Ranked minibinder variants against DNA repair protein MmcB-related protein

The target was DNA repair protein MmcB-related protein: MDVTIVTVTRPEITANVTRGAARLLVDLGYAPLAEVTLPNGRRADLMAVSRKGELAIIEVKSGIEDYRVDRKWHEYLPYCDRFAFAVAPEFPQHILPEEPGLIVCDGFGGAVLREAPATPLAPARRKALTIGFARMAAMRAMGVAAVRLEA

Starting minibinder: DEGDERFAKLYENYIRALVKAKSPGQFRHTFGLMLRVLRRTLDNTPGLSPAVRALIRRWLEHPGEFFEEVKAEVAARRAAQ

Predicted complex (target, then binder):
Amino acid sequence: MDVTIVTVTRPEITANVTRGAARLLVDLGYAPLAEVTLPNGRRADLMAVSRKGELAIIEVKSGIEDYRVDRKWHEYLPYCDRFAFAVAPEFPQHILPEEPGLIVCDGFGGAVLREAPATPLAPARRKALTIGFARMAAMRAMGVAAVRLEA
Amino acid sequence: DEGDERFAKLYENYIRALVKAKSPGQFRHTFGLMLRVLRRTLDNTPGLSPAVRALIRRWLEHPGEFFEEVKAEVAARRAAQ
């Protein structure tokens, strides 16, 4: 690569951050899936389950215009024990609400800058969501598309 | 003042993340992310005081020295746990 500065596009930033966040989640003991459509029809950028059965949702933010994070992020809360944003280092982090967790990522991994508070799911809901997660993962592994998480 | 407070919170969050790093490789990777965030902060935070700007600029101009300072701070925090 020559010394010419290469401009990274918004989709490339999103892809890099998503990859880095997934790698970080694995390092933290989670098993992640990308692009999970939840029972309410919203699509989570990443959903992950820990060894102990905690469910996490991670939403990737790649730019200020992607920021519109106000009340819409709260719509993920019924489907996870922990919720966090993932951003590149160049993202203006201060515009994000402070209640969720915050992860900073590049394409190789990342770091947790603010731990997501645990808001435990009711046990029956966690069980249903965990079963749906496992079914979606199994279907994807066999090349059968699962359109929506079954919960 | 508001910019300095945001900077202080950001710095603290990165130090805490470095304290939790599980390997020298993870530590170096997180430090690299910290440097990128500090460059952005210097370039894009209008409310930073001249003292904070000078501090960040010095760190970015001498990242090896900054790395050793951060390692020492992290070691001190780990010893205090």

All structures and outcomes reflect a model's predictions, not laboratory measurements.

The first variant made the binder edits p.Arg6Thr, p.Leu10Met and p.His29Tyr. In helix 1, Arg6 had rested on target His94 and Leu10 had grazed Gln93; in helix 2, His29 had hydrogen-bonded to target Asp106. Our model suggested that the edits hindered recognition. Tyr29 added backbone hydrogen bonds to target Gly109 and Gly110, but Met10 found no steady partner and binder Leu33 lost some packing, which may have outweighed the gain. The starting design remained the current lead.

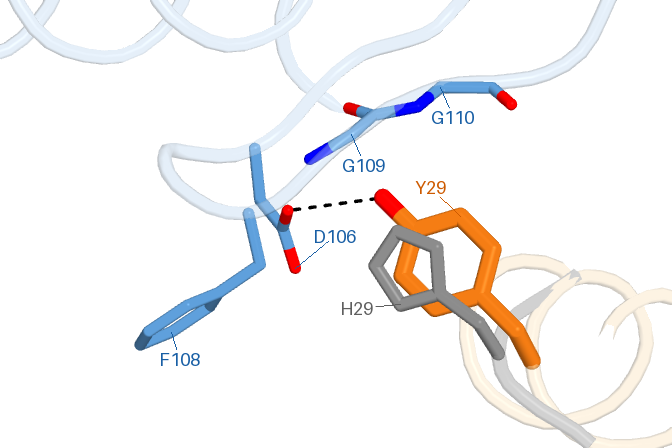
Binder edit p.His29Tyr beside target Asp106, Gly109 and Gly110, with the old side chain gray, the new one orange and target residues blue. Throughout, dashed lines are the polar contacts of just the one model drawn; the discussion ignores those that don't recur across predictions.

Next came p.Asn13Arg, p.Ala17Ser and p.Lys20Glu in helix 1. Asn13 had touched target Leu113, Ala17 had brushed Ala111 and Val112, and Lys20 had formed a salt bridge with Glu115. Introducing the edits was predicted to lower binding. Ser17 bonded to the backbone of target Val112, but Arg13 approached target Arg114 and the salt bridge disappeared, suggesting poorly matched charges.

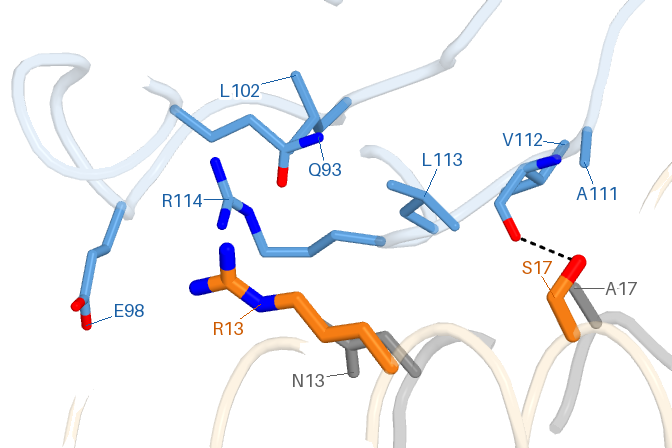
Edits p.Asn13Arg and p.Ala17Ser near target Val112, Leu113 and Arg114.

The pair p.Arg6Ile and p.Arg40Phe replaced one arginine lying on target His94 and another that touched target Pro92 and bonded to the Glu90 backbone. The model suggested that this left affinity far higher than before. Ile6 kept the His94 contact, while Phe40 covered target Glu90, Phe91 and Pro92. Nonpolar side chains probably suited these ring-bearing surfaces better than flexible, charged ones. This variant became the current lead.

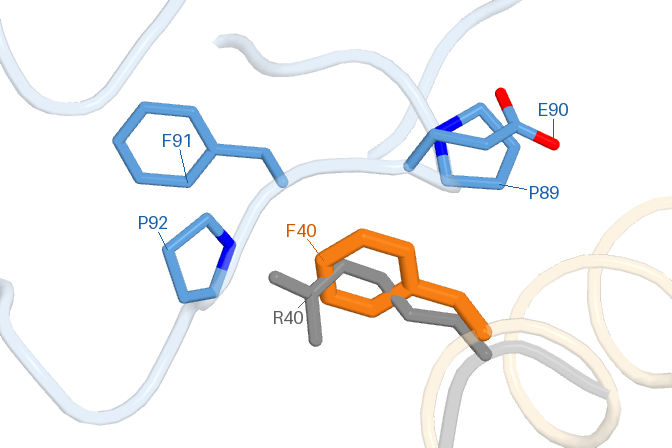
Edit p.Arg40Phe beside target Pro89 to Pro92.

Edits p.Ile6Ser, p.Ala17Leu and p.His29Thr changed residues facing target His94, the Ala111 to Leu113 strand and Asp106, respectively. Following them, the target was expected to be bound far worse than by the current lead. The binder could not be placed reliably; leucine may have crowded the strand while the shorter side chains gave up contact.

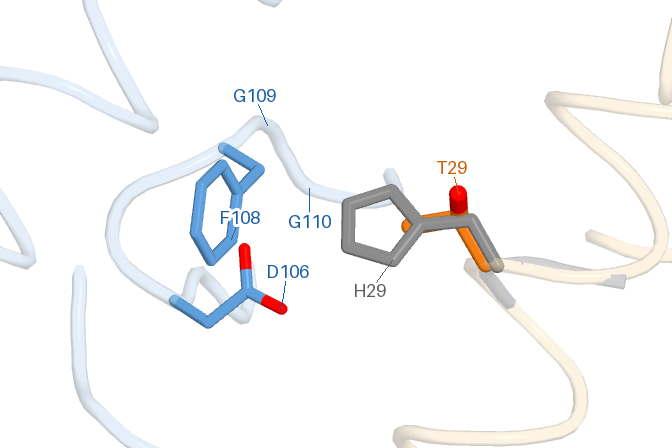
Edit p.His29Thr near target Asp106, overlaid on the earlier pose.

Another variant combined p.Asn13Leu, p.His29Tyr and p.Phe40Tyr, whose old side chains had met target Leu113, Asp106 and the Glu90 to Pro92 loop. Our model suggested that it enhanced recognition. Leu13 and Tyr40 retained those partners, and Tyr29 bonded to target Asp106 and the Gly109 and Gly110 backbone. Binder Gln26 also bonded to Gly110, Arg36 paired with Asp106, and Leu10 settled against target Gln93. Glycine leaves its backbone accessible, which plausibly favored this polar network, although no edit was tested alone. All three passed into the current lead.

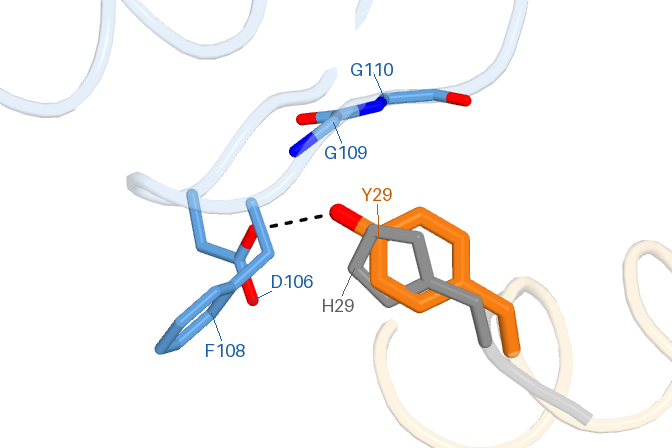
Edit p.His29Tyr beside target Asp106, Gly109 and Gly110.

With p.Ala17Phe and p.Tyr40Arg, the changes fell on an alanine skimming target Val112 and Leu113 and a ring covering the target's Glu90 loop. Introducing them was predicted to lower binding sharply. No dependable pose emerged, perhaps because Phe17 lacked room and Arg40 surrendered aromatic packing.

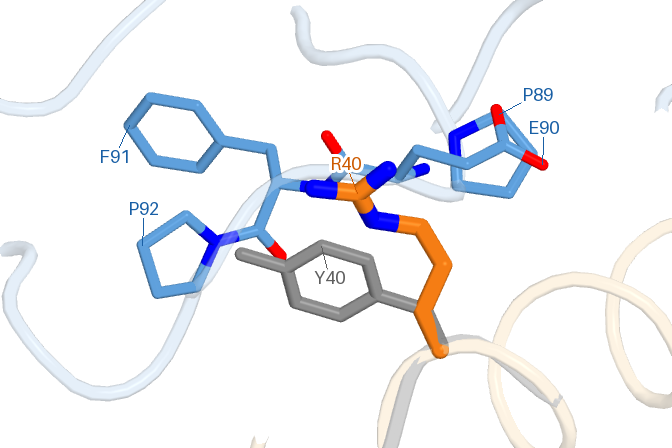
Edit p.Tyr40Arg near target Pro89 to Pro92, overlaid on the earlier pose.

The set p.Leu13Phe, p.Ala17Phe and p.Gln26Met altered two neighbors of target Leu113 and the glutamine bonded to target Gly110. The model put affinity far lower than before, and gave no trustworthy placement. The rings may have been too bulky for the strand, and methionine lacks glutamine's hydrogen-bonding amide.

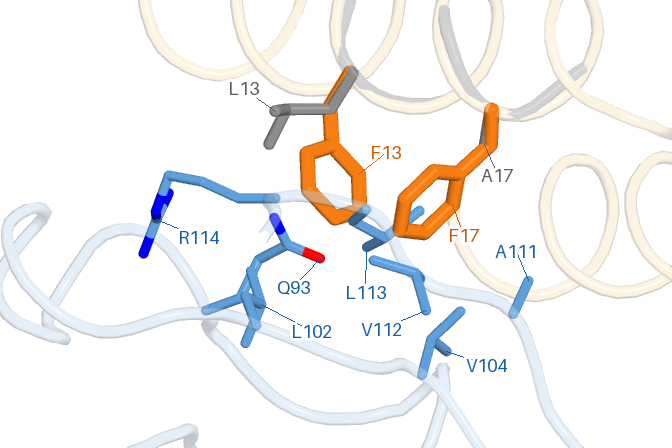
Edits p.Leu13Phe and p.Ala17Phe near target Val112 and Leu113, overlaid on the earlier pose.

In helix 2, p.Tyr29His, p.Val37Ser and p.Tyr40Phe replaced residues contacting the target's Asp106 and glycines, Pro89, and the Glu90 loop. Afterward, the target was expected to be bound much less well than by the current lead. The binder shifted: Ser37 bonded to target Gln93, while helix 1 lost contacts with Gln93, His94 and Glu98. His29 kept Asp106 but not the glycine backbone bonds, possibly loosening an anchor.

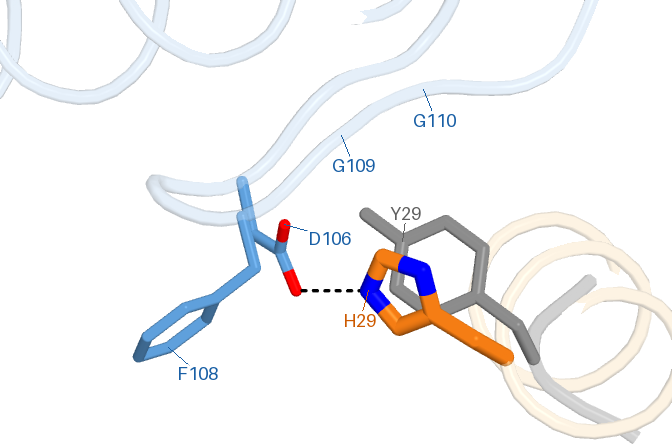
Edit p.Tyr29His beside target Asp106 and Phe108 to Gly110.

Edits p.Ala17Leu, p.Tyr29Thr and p.Tyr40Thr enlarged the residue beside target Val112 and shortened those on Asp106 and the Glu90 loop. Our model suggested that they severely hindered recognition. Without a reliable pose the cause was uncertain, but threonine probably could not span the distances the tyrosines had.

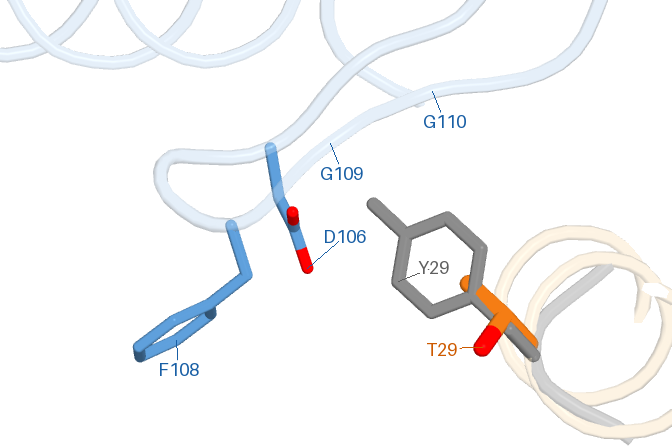
Edit p.Tyr29Thr near target Asp106 and Gly110, overlaid on the earlier pose.

Then came p.Lys20Val, p.Leu33Val and p.Tyr40Phe. Lys20 had only grazed target Glu115, Leu33 had lightly touched the target around Pro89 and Val104, and Tyr40 had covered the Glu90 loop. Introducing these was predicted to reduce binding greatly. Val20 had no stable partner, Phe40 held the loop, and Val33 packed against Pro89 and Val104. Binder Tyr14 lost Val104 and Thr30 lost target Ala111, so disturbed packing nearby may have been responsible.

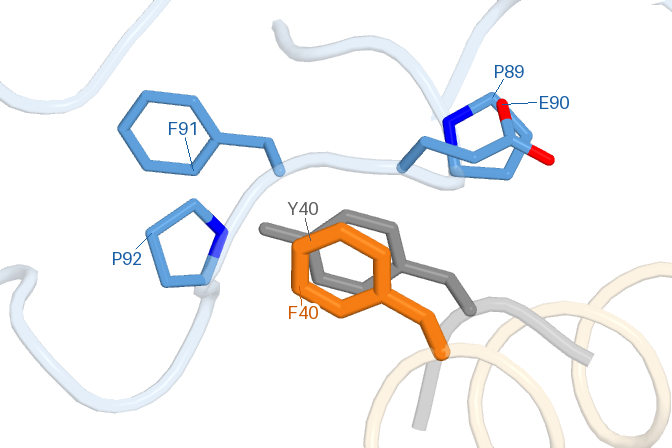
Edit p.Tyr40Phe beside target Pro89 to Pro92.

The pair p.Gln26Ile and p.Tyr29His replaced both residues bonded to the backbone of target Gly110. The model suggested that affinity ended up far lower. Ile26 made no lasting contact, and His29 hydrogen-bonded only to target Asp106, implying that the backbone bonds mattered.

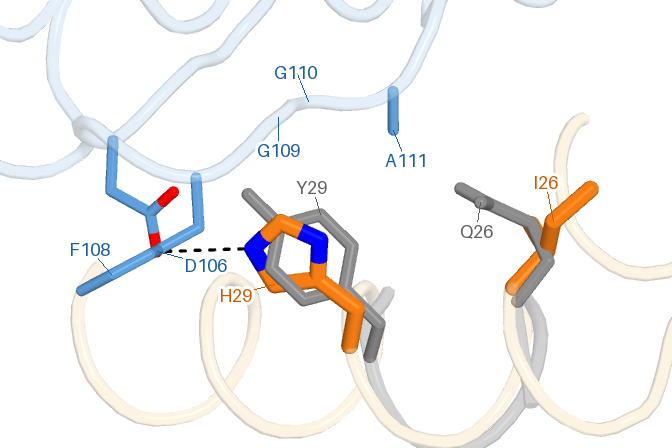
Edits p.Tyr29His and p.Gln26Ile near target Asp106, Gly109 and Gly110.

The same partners of target Gly110 were changed by p.Gln26Tyr and p.Tyr29Thr. Following these edits, predicted binding was far poorer than the current lead's. No convincing pose resulted; a tyrosine at position 26 apparently could not stand in for one at 29.

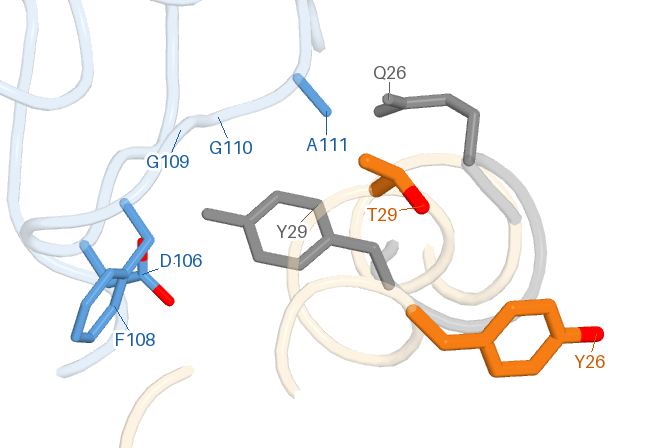
Edits p.Tyr29Thr and p.Gln26Tyr near target Asp106 and Gly110, overlaid on the earlier pose.

Edits p.Leu10Phe and p.Arg36Asp replaced the leucine on target Gln93 and the arginine salt-bridged to target Glu90 and Asp106. Our model suggested that they strongly impaired recognition. Phe10 still met Gln93, but Asp36 put a negative charge near Asp106, and binder Leu13 and Tyr40 lost packing. Trading attraction for repulsion was a likely cause.

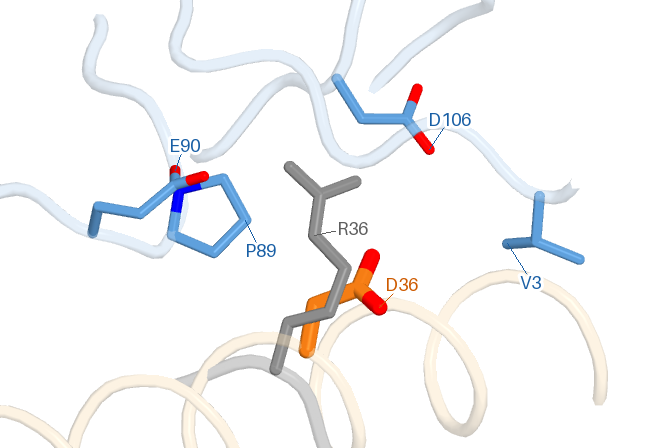
Edit p.Arg36Asp near target Pro89, Glu90 and Asp106.

In the variant with p.Thr30Val and p.Arg36Asn, the threonine resting on target Ala111 changed along with that bridging arginine. Introducing both was expected to lower binding markedly. The pose moved, Val30 had no steady contact, and Asn36 merely brushed target Leu113. A neutral side chain seemed unable to replace the salt bridges.

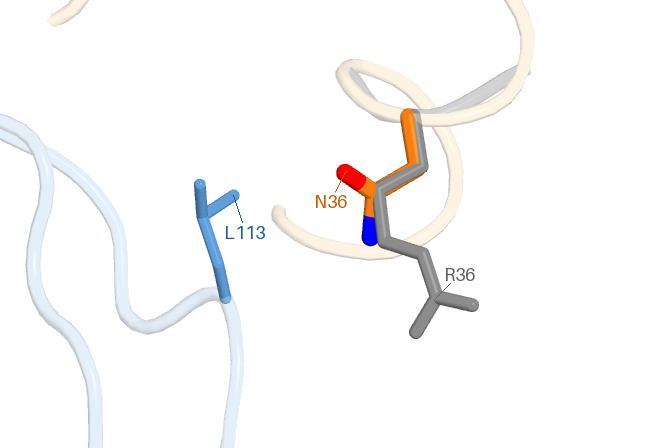
Edit p.Arg36Asn near target Leu113, with the old binder overlaid on the new pose.

The edits p.Tyr29Phe, p.Arg36Glu and p.Tyr40His changed residues engaging the target's Asp106, glycines and Glu90 loop. They left modelled affinity far below its previous level. Phe29 kept its packing but, lacking a hydroxyl, made no hydrogen bonds. Glu36 lost the salt bridges, and His40 touched target Pro89 and Glu90 but missed Phe91 and Pro92. Each loss could have contributed.

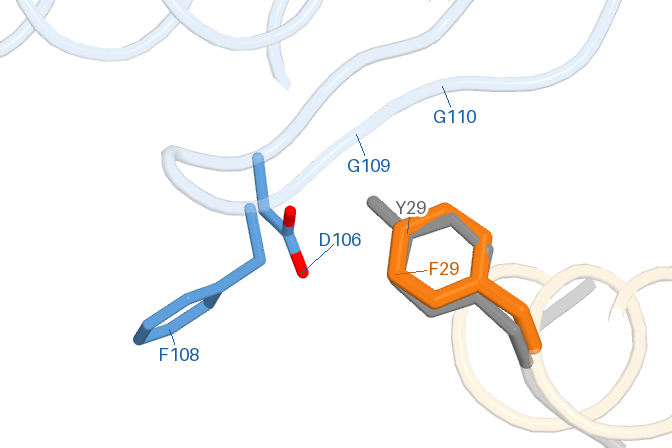
Edit p.Tyr29Phe beside target Asp106 and Phe108 to Gly110.

Next, p.Leu10Lys, p.Thr30Ile and p.Tyr40Arg replaced side chains lying against target Gln93, Ala111 and the Glu90 loop. The target was then predicted to be bound far worse than by the current lead. The binder's position was unresolved; charged groups may have been costly at these packing sites.

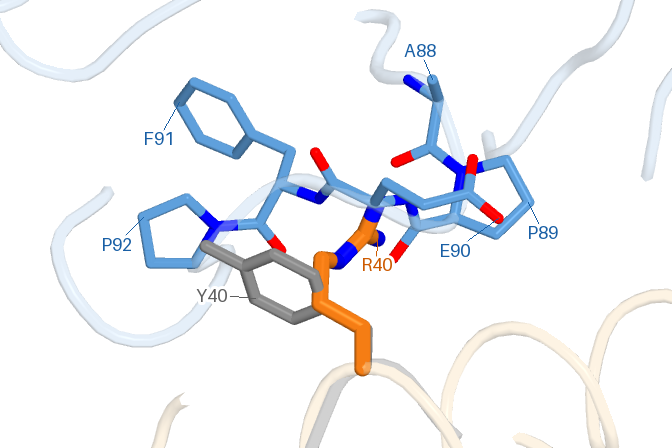
Edit p.Tyr40Arg near target Ala88 to Pro92, overlaid on the earlier pose.

Another set comprised p.Tyr14Ile, p.Gln26Tyr and p.Thr30Met. Tyr14 had lain across target Val104 and Leu113, while Gln26 and Thr30 had met target Gly110 and Ala111. Our model suggested that the set greatly hindered recognition. The binder adopted a different pose in which none of the new residues held a contact, suggesting that the fit along the target's strands had been lost.

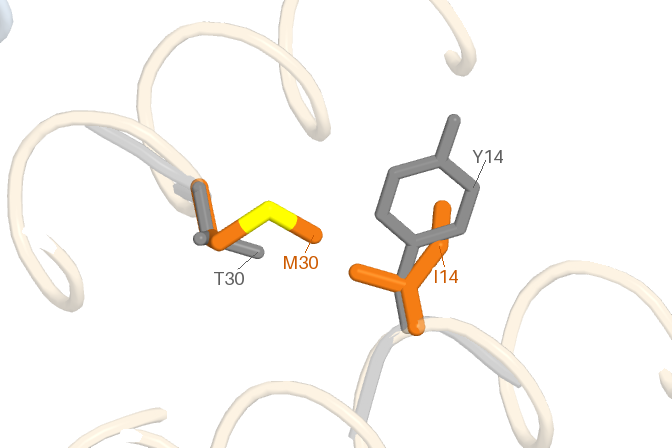
Edits p.Tyr14Ile and p.Thr30Met, with the old binder overlaid on the new pose and no target residue near enough to draw.

Edits p.Leu13Asn, p.Val37Ser and p.Tyr40Phe changed residues packed against target Leu113, Pro89 and the Glu90 loop. Introducing them was predicted to raise binding. Asn13 only skimmed the target, Phe40 preserved the loop contacts, Ser37 hydrogen-bonded to the Pro89 backbone, and binder Lys20 regained its salt bridge with target Glu115. The serine's bond may have helped, but Ser37 and Phe40 had fared poorly alongside Leu13 and His29, so any benefit seemed to depend on context. This variant became the current lead.

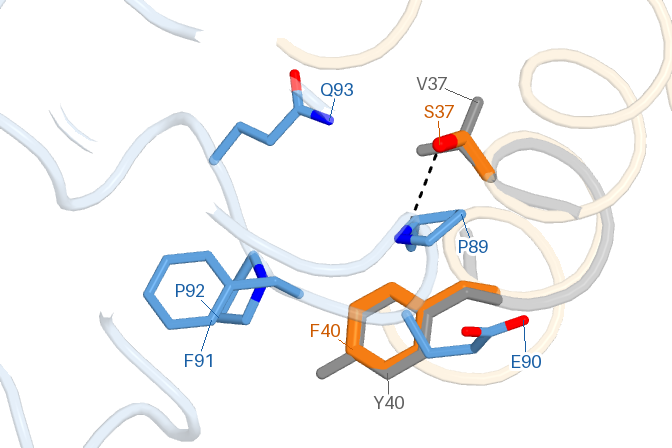
Edits p.Tyr40Phe and p.Val37Ser beside target Pro89 to Gln93.

The combination p.Thr30Lys, p.Leu33Gln and p.Arg36Gly replaced residues touching target Ala111, Pro89 and the acids Glu90 and Asp106. The model suggested that it left affinity far lower, with no credible pose. Polar replacements probably spoiled the packing, while glycine removed the salt bridges and may have destabilized helix 2.

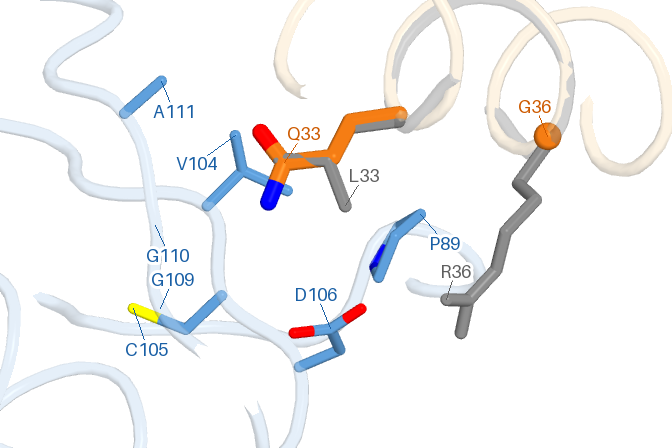
Edits p.Leu33Gln and p.Arg36Gly near target Pro89 and Asp106, overlaid on the earlier pose.

The best design overall differed from the start by p.Arg6Ile, p.His29Tyr, p.Val37Ser and p.Arg40Phe, and was predicted to bind far better, through a confidently modelled interface. Its sequence was: DEGDEIFAKLYENYIRALVKAKSPGQFRYTFGLMLRSLRFTLDNTPGLSPAVRALIRRWLEHPGEFFEEVKAEVAARRAAQ

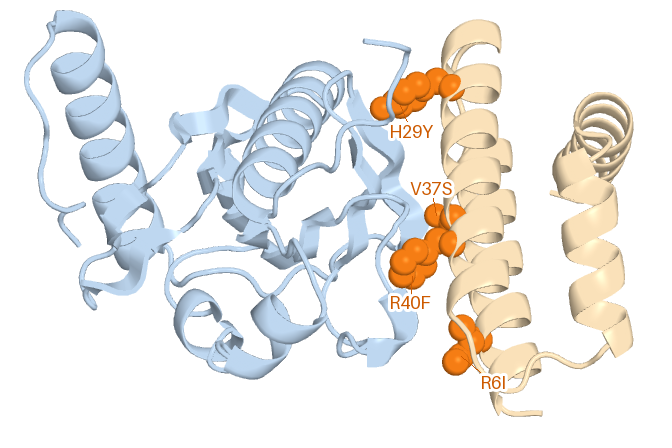
The final complex, with the target pale blue, the binder pale orange and side chains that differ from the start as orange spheres.

On binder helix 2, the predictions favored Tyr29 and Gln26 for hydrogen bonds to the target's glycine backbone, a positive Arg36 between target Glu90 and Asp106, and phenylalanine or tyrosine at position 40 over the Glu90 loop. Thr30 and Leu33 supplied packing, and Ser37 could add a backbone bond. On helix 1, they favored nonpolar Ile6 and Leu10 against target His94 and Gln93, aromatic Tyr14 across target Val104 and Leu113, and Lys9 and Lys20 opposite target Glu98 and Glu115.

Because edits always came in groups, these preferences remained inferences. The predictions argued against bulk at binder position 17, a shorter or hydroxyl-free side chain at 29, an acidic or neutral one at 36, arginine at 40, and replacing Gln26 or Thr30.